Side-chain choices in a nanobody against a DUF1868 protein

The starting design is a 126-residue nanobody (VHH) directed at a DUF1868 domain-containing protein from Herpotrichiellaceae.

Target sequence: MANSSGPTPRQDSPHTDYPVSIGRKFDPDGNVLPFPGNTIICHLSPDHALFRAMLGLYDALGHHKLASLYTLLPPESWHMTVFEGVTDQTREPHVWPADLPLDAPLSRCTDLFKKKLENFGIEGEPPFQMTIVGYDPLIDGIALRAVPATSADETRLRGLRHRLSEVLQLHHPAHDRYSFHISLAYILRRLENQQHQELSDFLEEYRPKLPPHFEMGIPEFCTFEDMFAFNRQFFLGLAPEKT

Starting nanobody: QVQLVESGGGLVQAGGSLRLSCAASGRTDGLKVMGWYRQAPGKQRELVAAIMSYDIEFYGDFVKGRFTISRGNAKNTVYLQMNSLSVEDTAVYYCAASSKYINIIRLSNPGKYDYWGQGTQVTVSS

In silico complex, binder last:
Amino acid sequence: MANSSGPTPRQDSPHTDYPVSIGRKFDPDGNVLPFPGNTIICHLSPDHALFRAMLGLYDALGHHKLASLYTLLPPESWHMTVFEGVTDQTREPHVWPADLPLDAPLSRCTDLFKKKLENFGIEGEPPFQMTIVGYDPLIDGIALRAVPATSADETRLRGLRHRLSEVLQLHHPAHDRYSFHISLAYILRRLENQQHQELSDFLEEYRPKLPPHFEMGIPEFCTFEDMFAFNRQFFLGLAPEKT
Amino acid sequence: QVQLVESGGGLVQAGGSLRLSCAASGRTDGLKVMGWYRQAPGKQRELVAAIMSYDIEFYGDFVKGRFTISRGNAKNTVYLQMNSLSVEDTAVYYCAASSKYINIIRLSNPGKYDYWGQGTQVTVSS
Repeated sequence: MANSSGPTPRQDSPHTDYPVSIGRKFDPDGNVLPFPGNTIICHLSPDHALFRAMLGLYDALGHHKLASLYTLLPPESWHMTVFEGVTDQTREPHVWPADLPLDAPLSRCTDLFKKKLENFGIEGEPPFQMTIVGYDPLIDGIALRAVPATSADETRLRGLRHRLSEVLQLHHPAHDRYSFHISLAYILRRLENQQHQELSDFLEEYRPKLPPHFEMGIPEFCTFEDMFAFNRQFFLGLAPEKT
Repeated sequence: QVQLVESGGGLVQAGGSLRLSCAASGRTDGLKVMGWYRQAPGKQRELVAAIMSYDIEFYGDFVKGRFTISRGNAKNTVYLQMNSLSVEDTAVYYCAASSKYINIIRLSNPGKYDYWGQGTQVTVSS
């Protein structure tokens, strides 16, 4: 739900003063928690204009008067997810490989994915061109929202996601409507209306400093132990050129 | 293991300037944060400045633009340029570092830092 393309549905439970990731990915004080899993992502390159603009936003958010309401992610972790893998804490048919028992160790899932991806080839060549269209709703995090820049980029990226879903036997709900994003922070508390407005106004004031476009490089299969680092195991291969 | 060695402390007149250096040695390639703390007699240890990945800087409120933290070319040395010093700046200044990412609102928590130097005395005379 937090990574979906639409506005995140509001939870009206009176017992939850915390966004969904608090108690799972972070504690209420913003300390990172163990949250092991695997994923297919593109790290942002430090050489690109978007990364430099995000450093400015990171610095400004770190000095913002509301900074205690969110926890910033290390710049080294910044990425756009191409296709989510699994997490050790979530073992349900819709978010676990269909050809692996729900009780299999995470390491067995990771090894299975490595084997299936060993000969996987990306059709067409990166980069994928992306457009930043704003921010995700301020419910679970602070994140840039991105879309493929052209219909051709969208066809290629959605096609890649489909092939990954099939080869990994991992069939996420709303797979075809997945919303691309780049997370900068997780929100630690439900924002009061005034806090939400102040943070929203700040983010919109910053938005003109963000480049409107960026490129994704070659996707990476990564493992992670928490939200602070995504450990690249390998880049996905490219399909051979015909001679 | 990381070792931190401060230098550059001493006696200076009010209004003067001083530059502290901290050299890190050992397994320094994993350091995520380096910074400066100070402790005056009878006071709690307090954050002066921290420098994070990509040279993001953070300063304690009392600094008010008078001090600047920076990183040396080799990245295992940090400096503290202290200008417009007053008698209230008299303290032992400690270099600190962490091999783990520190949430920005916790940079002022000395318990988050894994490594500490021995300290260098700064004395500001009126």

All structures and binding effects here are computed, not measured. Residues are numbered sequentially along each chain, with no antibody numbering scheme.

The nanobody sits on the target through CDR2 and CDR3. In CDR2, S53 hydrogen-bonds to target E76, Y54 lies against target F51, L55, P75 and E76, I56 meets target Y58, and F58 rests on target H63. In CDR3, Y101 hydrogen-bonds to target Y58 and the backbone of target L72 while leaning on target P74 and F228. Further along that loop, N103 hydrogen-bonds to target T71, I104 and I105 touch target G62 and A67 respectively, and R106 hydrogen-bonds to the backbone of target D29.

Each variant is made from, and compared with, the best design so far, called the baseline.

1. How is the thermodynamic favourability of binding affected by Y101W in CDR3? It is predicted to go down, so the starting design remains the baseline. Tryptophan keeps the packing against target P74 and F228 and also lies against Y58 and P75, but the tyrosine's hydrogen bonds to target Y58 and the L72 backbone disappear. A larger aromatic surface apparently cannot make up for a well-placed hydroxyl.

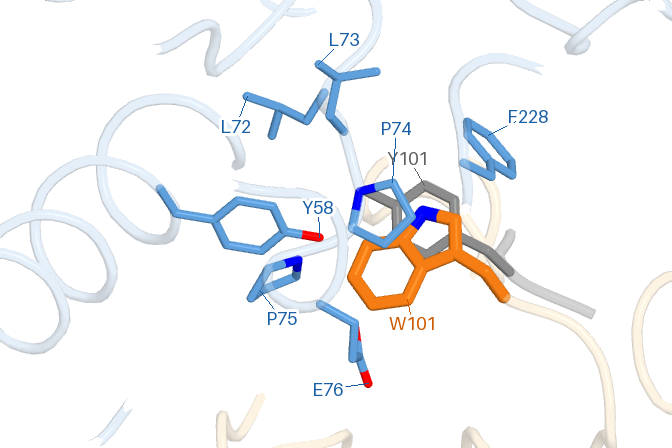
Y101W, with the old side chain in gray, the new one in orange, and target residues including Y58, L72, P74 and F228 in blue. The close-ups each come from a single predicted structure, whose polar contacts are dashed; only those that persist from model to model count as bonds in the text.

2. What verdict would you give Y101L for binding the target? Very unfavourable: predicted binding falls sharply, and the mutation is dropped. The variant cannot be placed reliably on the target, so its contacts are unknown. Leucine is shorter than tyrosine and has neither ring nor hydroxyl, which suggests that hydrophobic character alone is not enough here.

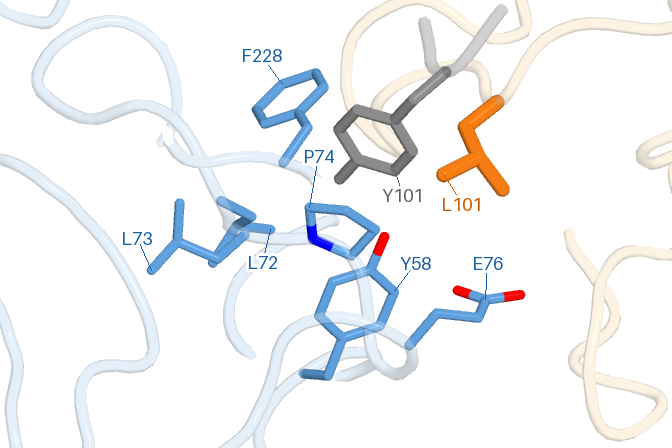
Y101L beside target Y58, L72, P74 and F228.

3. Is Y54R, in CDR2, a gain-of-affinity mutation? No, it greatly reduces predicted affinity, and the baseline keeps Y54. The tyrosine lies on a largely nonpolar patch formed by target F51, L55 and P75, with E76 alongside. Arginine could in principle pair with that glutamate, but no dependable bound arrangement emerges. A plausible reason is the cost of taking a charged group out of water and setting it against hydrophobic side chains.

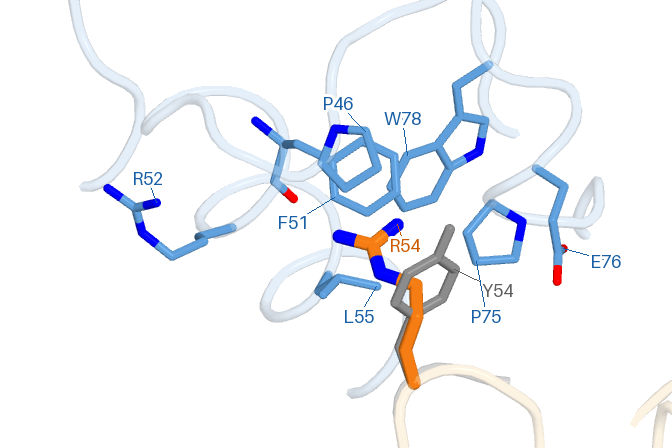
Y54R, with the variant superimposed on the earlier design's pose, near target F51, L55, P75 and E76.

4. Does I56R, also in CDR2, strengthen the nanobody's hold on the target? No, modelled binding becomes much weaker, so I56 stays. Isoleucine offers a compact nonpolar surface to target Y58, the same helix residue that hydrogen-bonds to binder Y101. A long, charged side chain may disturb this arrangement, although the variant's placement is too uncertain to show how.

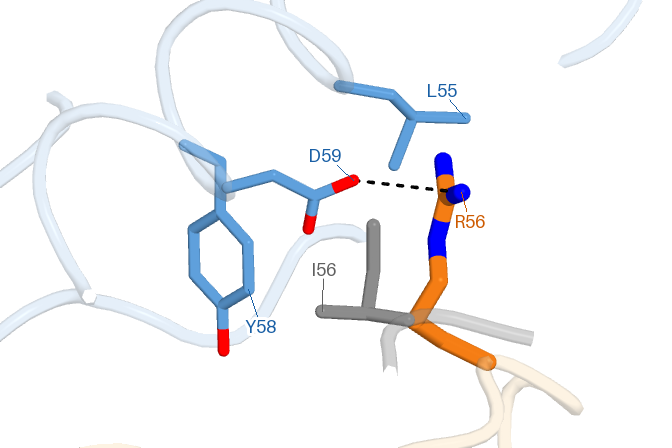
I56R alongside target L55, Y58 and D59.

5. Does K112T in CDR3 reduce binding to the target? No, predicted binding holds about level, and with no gain the baseline is unchanged. The lysine only grazes target N31, and threonine makes no lasting contact with the target. Elsewhere, binder R106 gains a hydrogen bond to target N31, while binder I105 loses its contact with target A67. These shifts may offset each other, or may simply matter little.

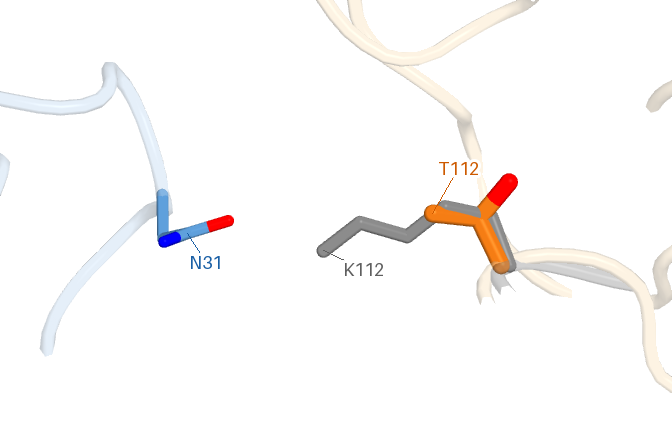
K112T next to target N31.

6. Is binding lower or higher after Y54L? Lower in the prediction, so tyrosine is retained. Leucine still touches target F51 and E76 and adds P46, but it gives up L55 and P75. The effects spread: binder I56 moves from target Y58 to P75, binder F58 leaves target H63, and binder Y101 loses its hydrogen bond to the target L72 backbone. The ring at position 54 may therefore help to seat both loops.

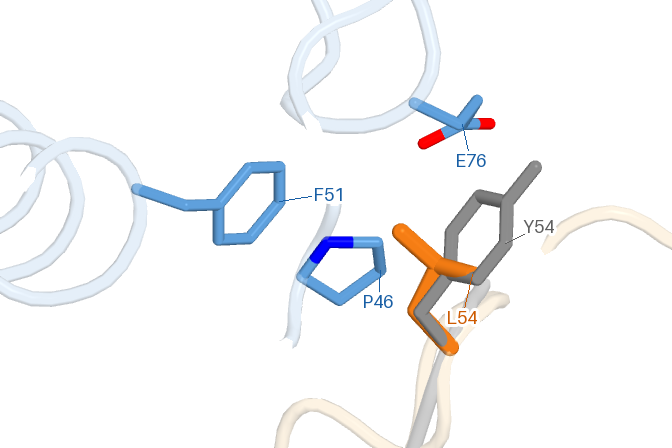
Y54L, with the old binder superimposed on the new pose, near target P46, F51 and E76.

7. What does Y101I do to the thermodynamic favourability of binding? The computed favourability drops steeply, and the baseline stands. Isoleucine still rests against target P74 and F228, but its side chain cannot hydrogen-bond to target Y58 or the L72 backbone. Taken with the leucine variant, this suggests that position 101 depends on the reach and polar tip of tyrosine as well as on nonpolar contact.

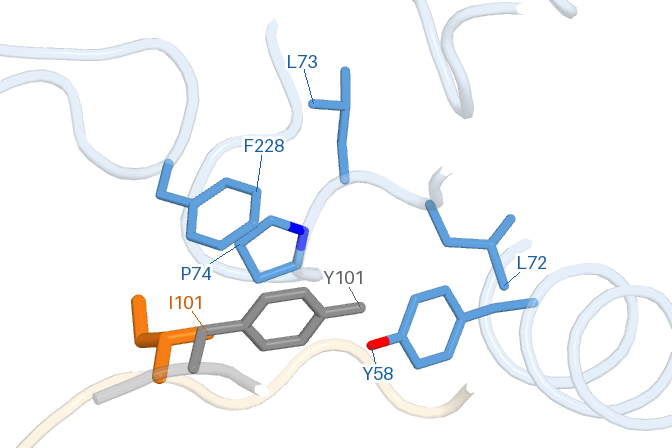
Y101I among target Y58, L72, L73, P74 and F228.

8. How would you judge Y54D for binding the target? Strongly unfavourable: expected binding is far weaker, and the variant is set aside. There is no trustworthy pose from which to read new contacts. Aspartate is probably too short and polar to cover target F51, L55 and P75, and it could be repelled by target E76. Charges of either sign have now fared worse here than leucine, as one would expect at a hydrophobic patch.

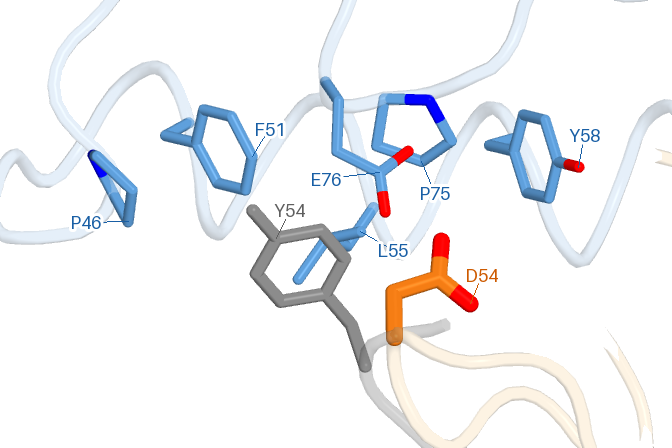
Y54D, with the variant overlaid on the earlier design's pose, near target F51, L55, P75 and E76.

9. Is E57T, in CDR2, a gain-of-affinity mutation? Yes, predicted affinity improves, and this variant becomes the baseline. The glutamate only brushes target D59 and H63, and threonine keeps just a faint contact with D59. Binder Y101 also gains packing against target Y58. The direct contacts explain little, but removing a negative charge near the target's aspartate may relieve repulsion, which can act without close contact.

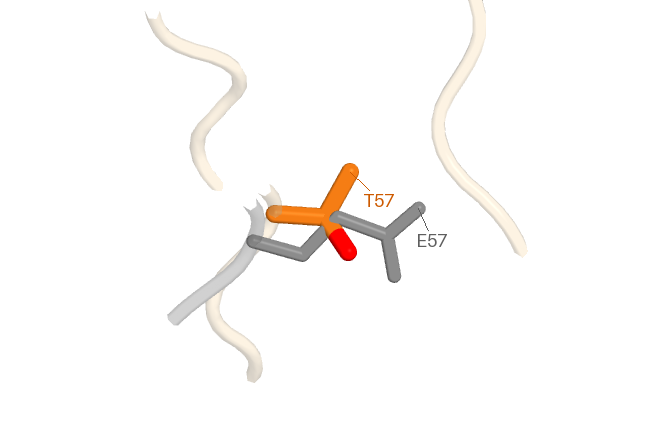
E57T, with no target residue close enough to be drawn.

10. With T57 in place, does Y101W tighten the nanobody's grip on the target? No, binding is again predicted to weaken, and the E57T baseline stays. Tryptophan lies against target Y58, L73, P74 and F228, so packing is plentiful. It still lacks the tyrosine's hydrogen bonds to target Y58 and the L72 backbone, which remains the likeliest explanation.

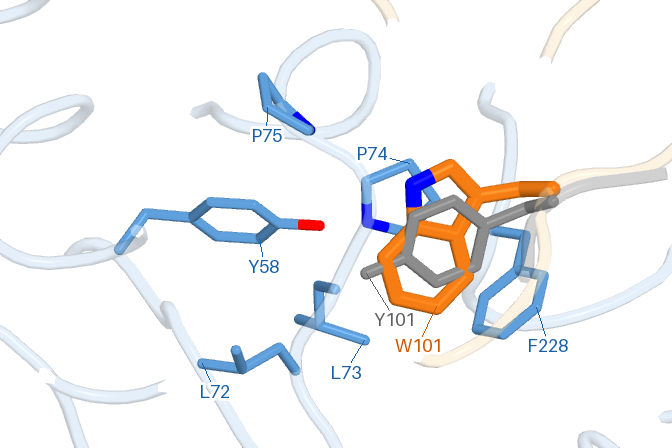
Y101W with target Y58, L72, L73, P74 and F228.

11. Does F58L in CDR2 reduce binding? No, computed binding is about the same, and the baseline keeps its phenylalanine. Leucine rests against target H63 just as the ring does. This contact seems to need only a nonpolar side chain of reasonable size, in contrast to binder positions 54 and 101, where exchanging a ring for leucine is costly.

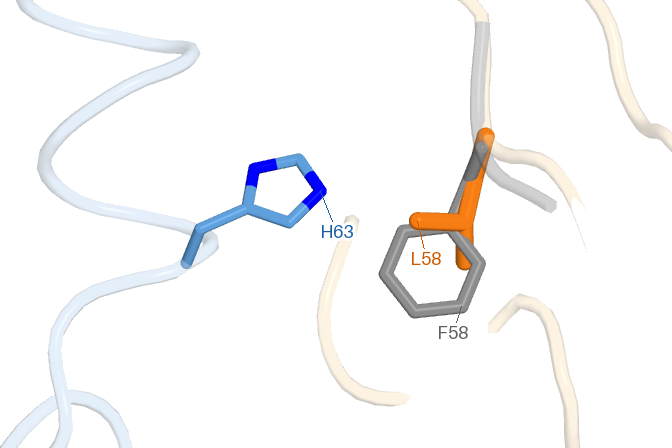
F58L beside target H63.

12. Is binding lower or higher after N103P in CDR3? It is predicted to be higher, so P103 joins T57 in the baseline. The asparagine's hydrogen bond to target T71 gives way to proline packing against target F228, and binder Y101 shifts some packing from target Y58 to L73 while keeping its hydrogen bonds. Proline restricts the backbone and may hold the loop in a suitable shape. That, or the new nonpolar contact, appears to outweigh the lost hydrogen bond.

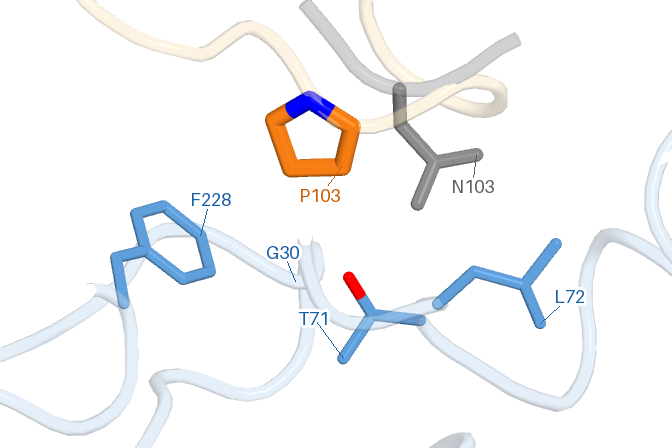
N103P near target G30, T71, L72 and F228.

13. How does Y101P affect the thermodynamic favourability of binding? It goes down a long way in the prediction, and Y101 is kept. Proline touches target P74 and F228 but loses the contact with L73 and the hydrogen bonds to Y58 and the L72 backbone. A new salt bridge between binder R106 and target D29 does not rescue the variant. Although proline suits position 103, here it seems too short to do the tyrosine's work, and it has no hydroxyl.

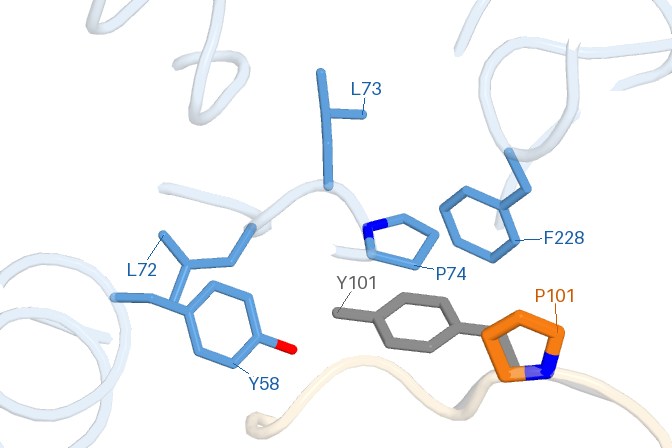
Y101P among target Y58, L72, L73, P74 and F228.

14. What verdict does Y54F deserve for binding the target? Neutral: modelled binding is essentially flat, so the baseline retains Y54. Phenylalanine preserves the contacts with target F51, L55, P75 and E76 and also reaches P46. Because this mutation removes only the hydroxyl, it points to the aromatic ring as the useful part of the side chain. That reading also fits the losses with leucine, arginine and aspartate.

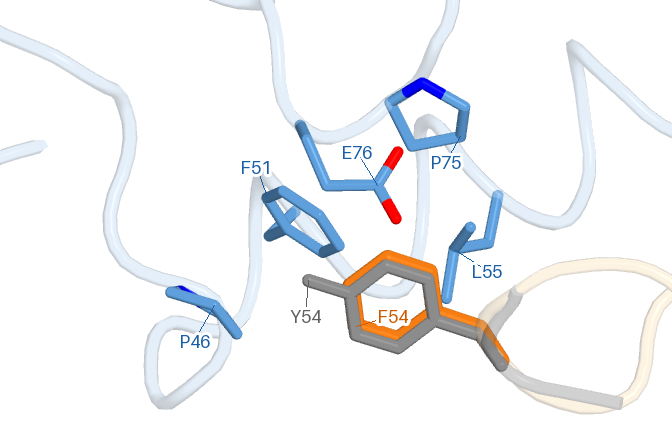
Y54F with target P46, F51, L55, P75 and E76.

15. On the baseline carrying T57 and P103, is Y101W a gain-of-affinity mutation? No, it sharply reduces predicted affinity and is not carried forward. Tryptophan meets target Y58, P74, P75 and F228, but the tyrosine's hydrogen bonds are lost again, now along with its packing on target L73. The penalty is larger than on the earlier baselines. A loop stiffened by proline may be less able to accommodate the bigger ring, though the contacts do not establish this.

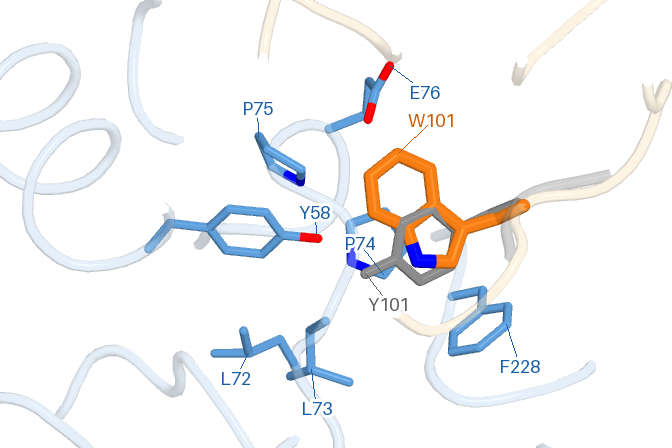
Y101W near target Y58, L72, L73, P74, P75 and F228.

16. Does R106L in CDR3 strengthen the nanobody's hold on the target? Yes, binding is predicted to strengthen, and the variant becomes the baseline. The arginine's hydrogen bond to the backbone of target D29 is replaced by leucine packing against N31 in the same target loop. Arginine is flexible and strongly hydrated, so fixing it in place may cost more than that hydrogen bond returns. Leucine probably makes its contact more cheaply.

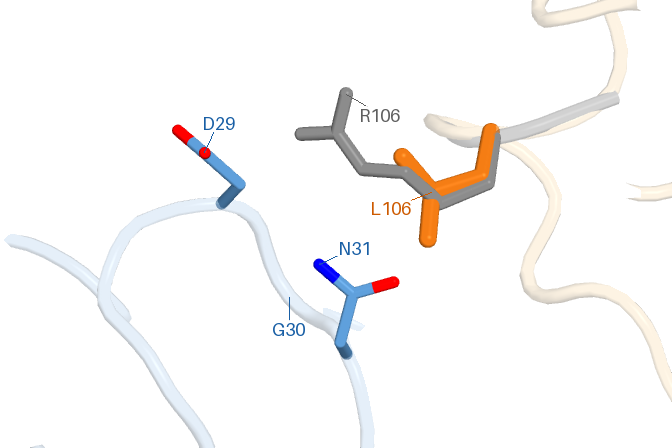
R106L beside target D29, G30 and N31.

The best design overall carries E57T, N103P and R106L, and it is predicted to bind far better than the starting nanobody, with a confidently modelled interface.

Final nanobody: QVQLVESGGGLVQAGGSLRLSCAASGRTDGLKVMGWYRQAPGKQRELVAAIMSYDITFYGDFVKGRFTISRGNAKNTVYLQMNSLSVEDTAVYYCAASSKYIPIILLSNPGKYDYWGQGTQVTVSS

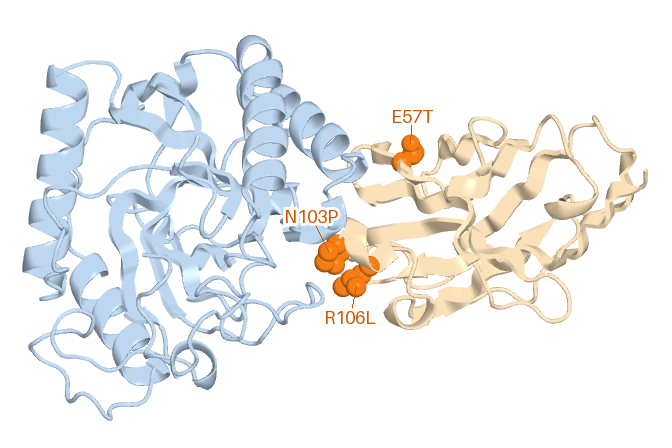
The whole final complex, with the target in pale blue, the binder in pale orange and the side chains that differ from the start as orange spheres.

Against this target, the predictions favour an interface built around binder positions 101 and 54. Position 101 calls for tyrosine, which hydrogen-bonds to target Y58 and the L72 backbone while lying against L72, L73, P74 and F228. Position 54 calls for an aromatic ring over target F51, L55 and P75, with tyrosine and phenylalanine serving about equally. Nearby, isoleucine suits binder position 56 against target Y58, and either phenylalanine or leucine suits binder position 58 against target H63.

Around this core, the predictions prefer neutral threonine at binder position 57 near target D59, proline at 103 against target F228, and leucine at 106 against target N31. Binder S53, I104 and I105 also contact the target, but no variant tests them. Binder K112 hydrogen-bonds to target N31 in the final model, although replacing it makes little difference in the starting design.

The choices to avoid, as far as the predictions go, are a charge or leucine at 54, arginine at 56, and tryptophan, leucine, isoleucine or proline in place of the tyrosine at 101.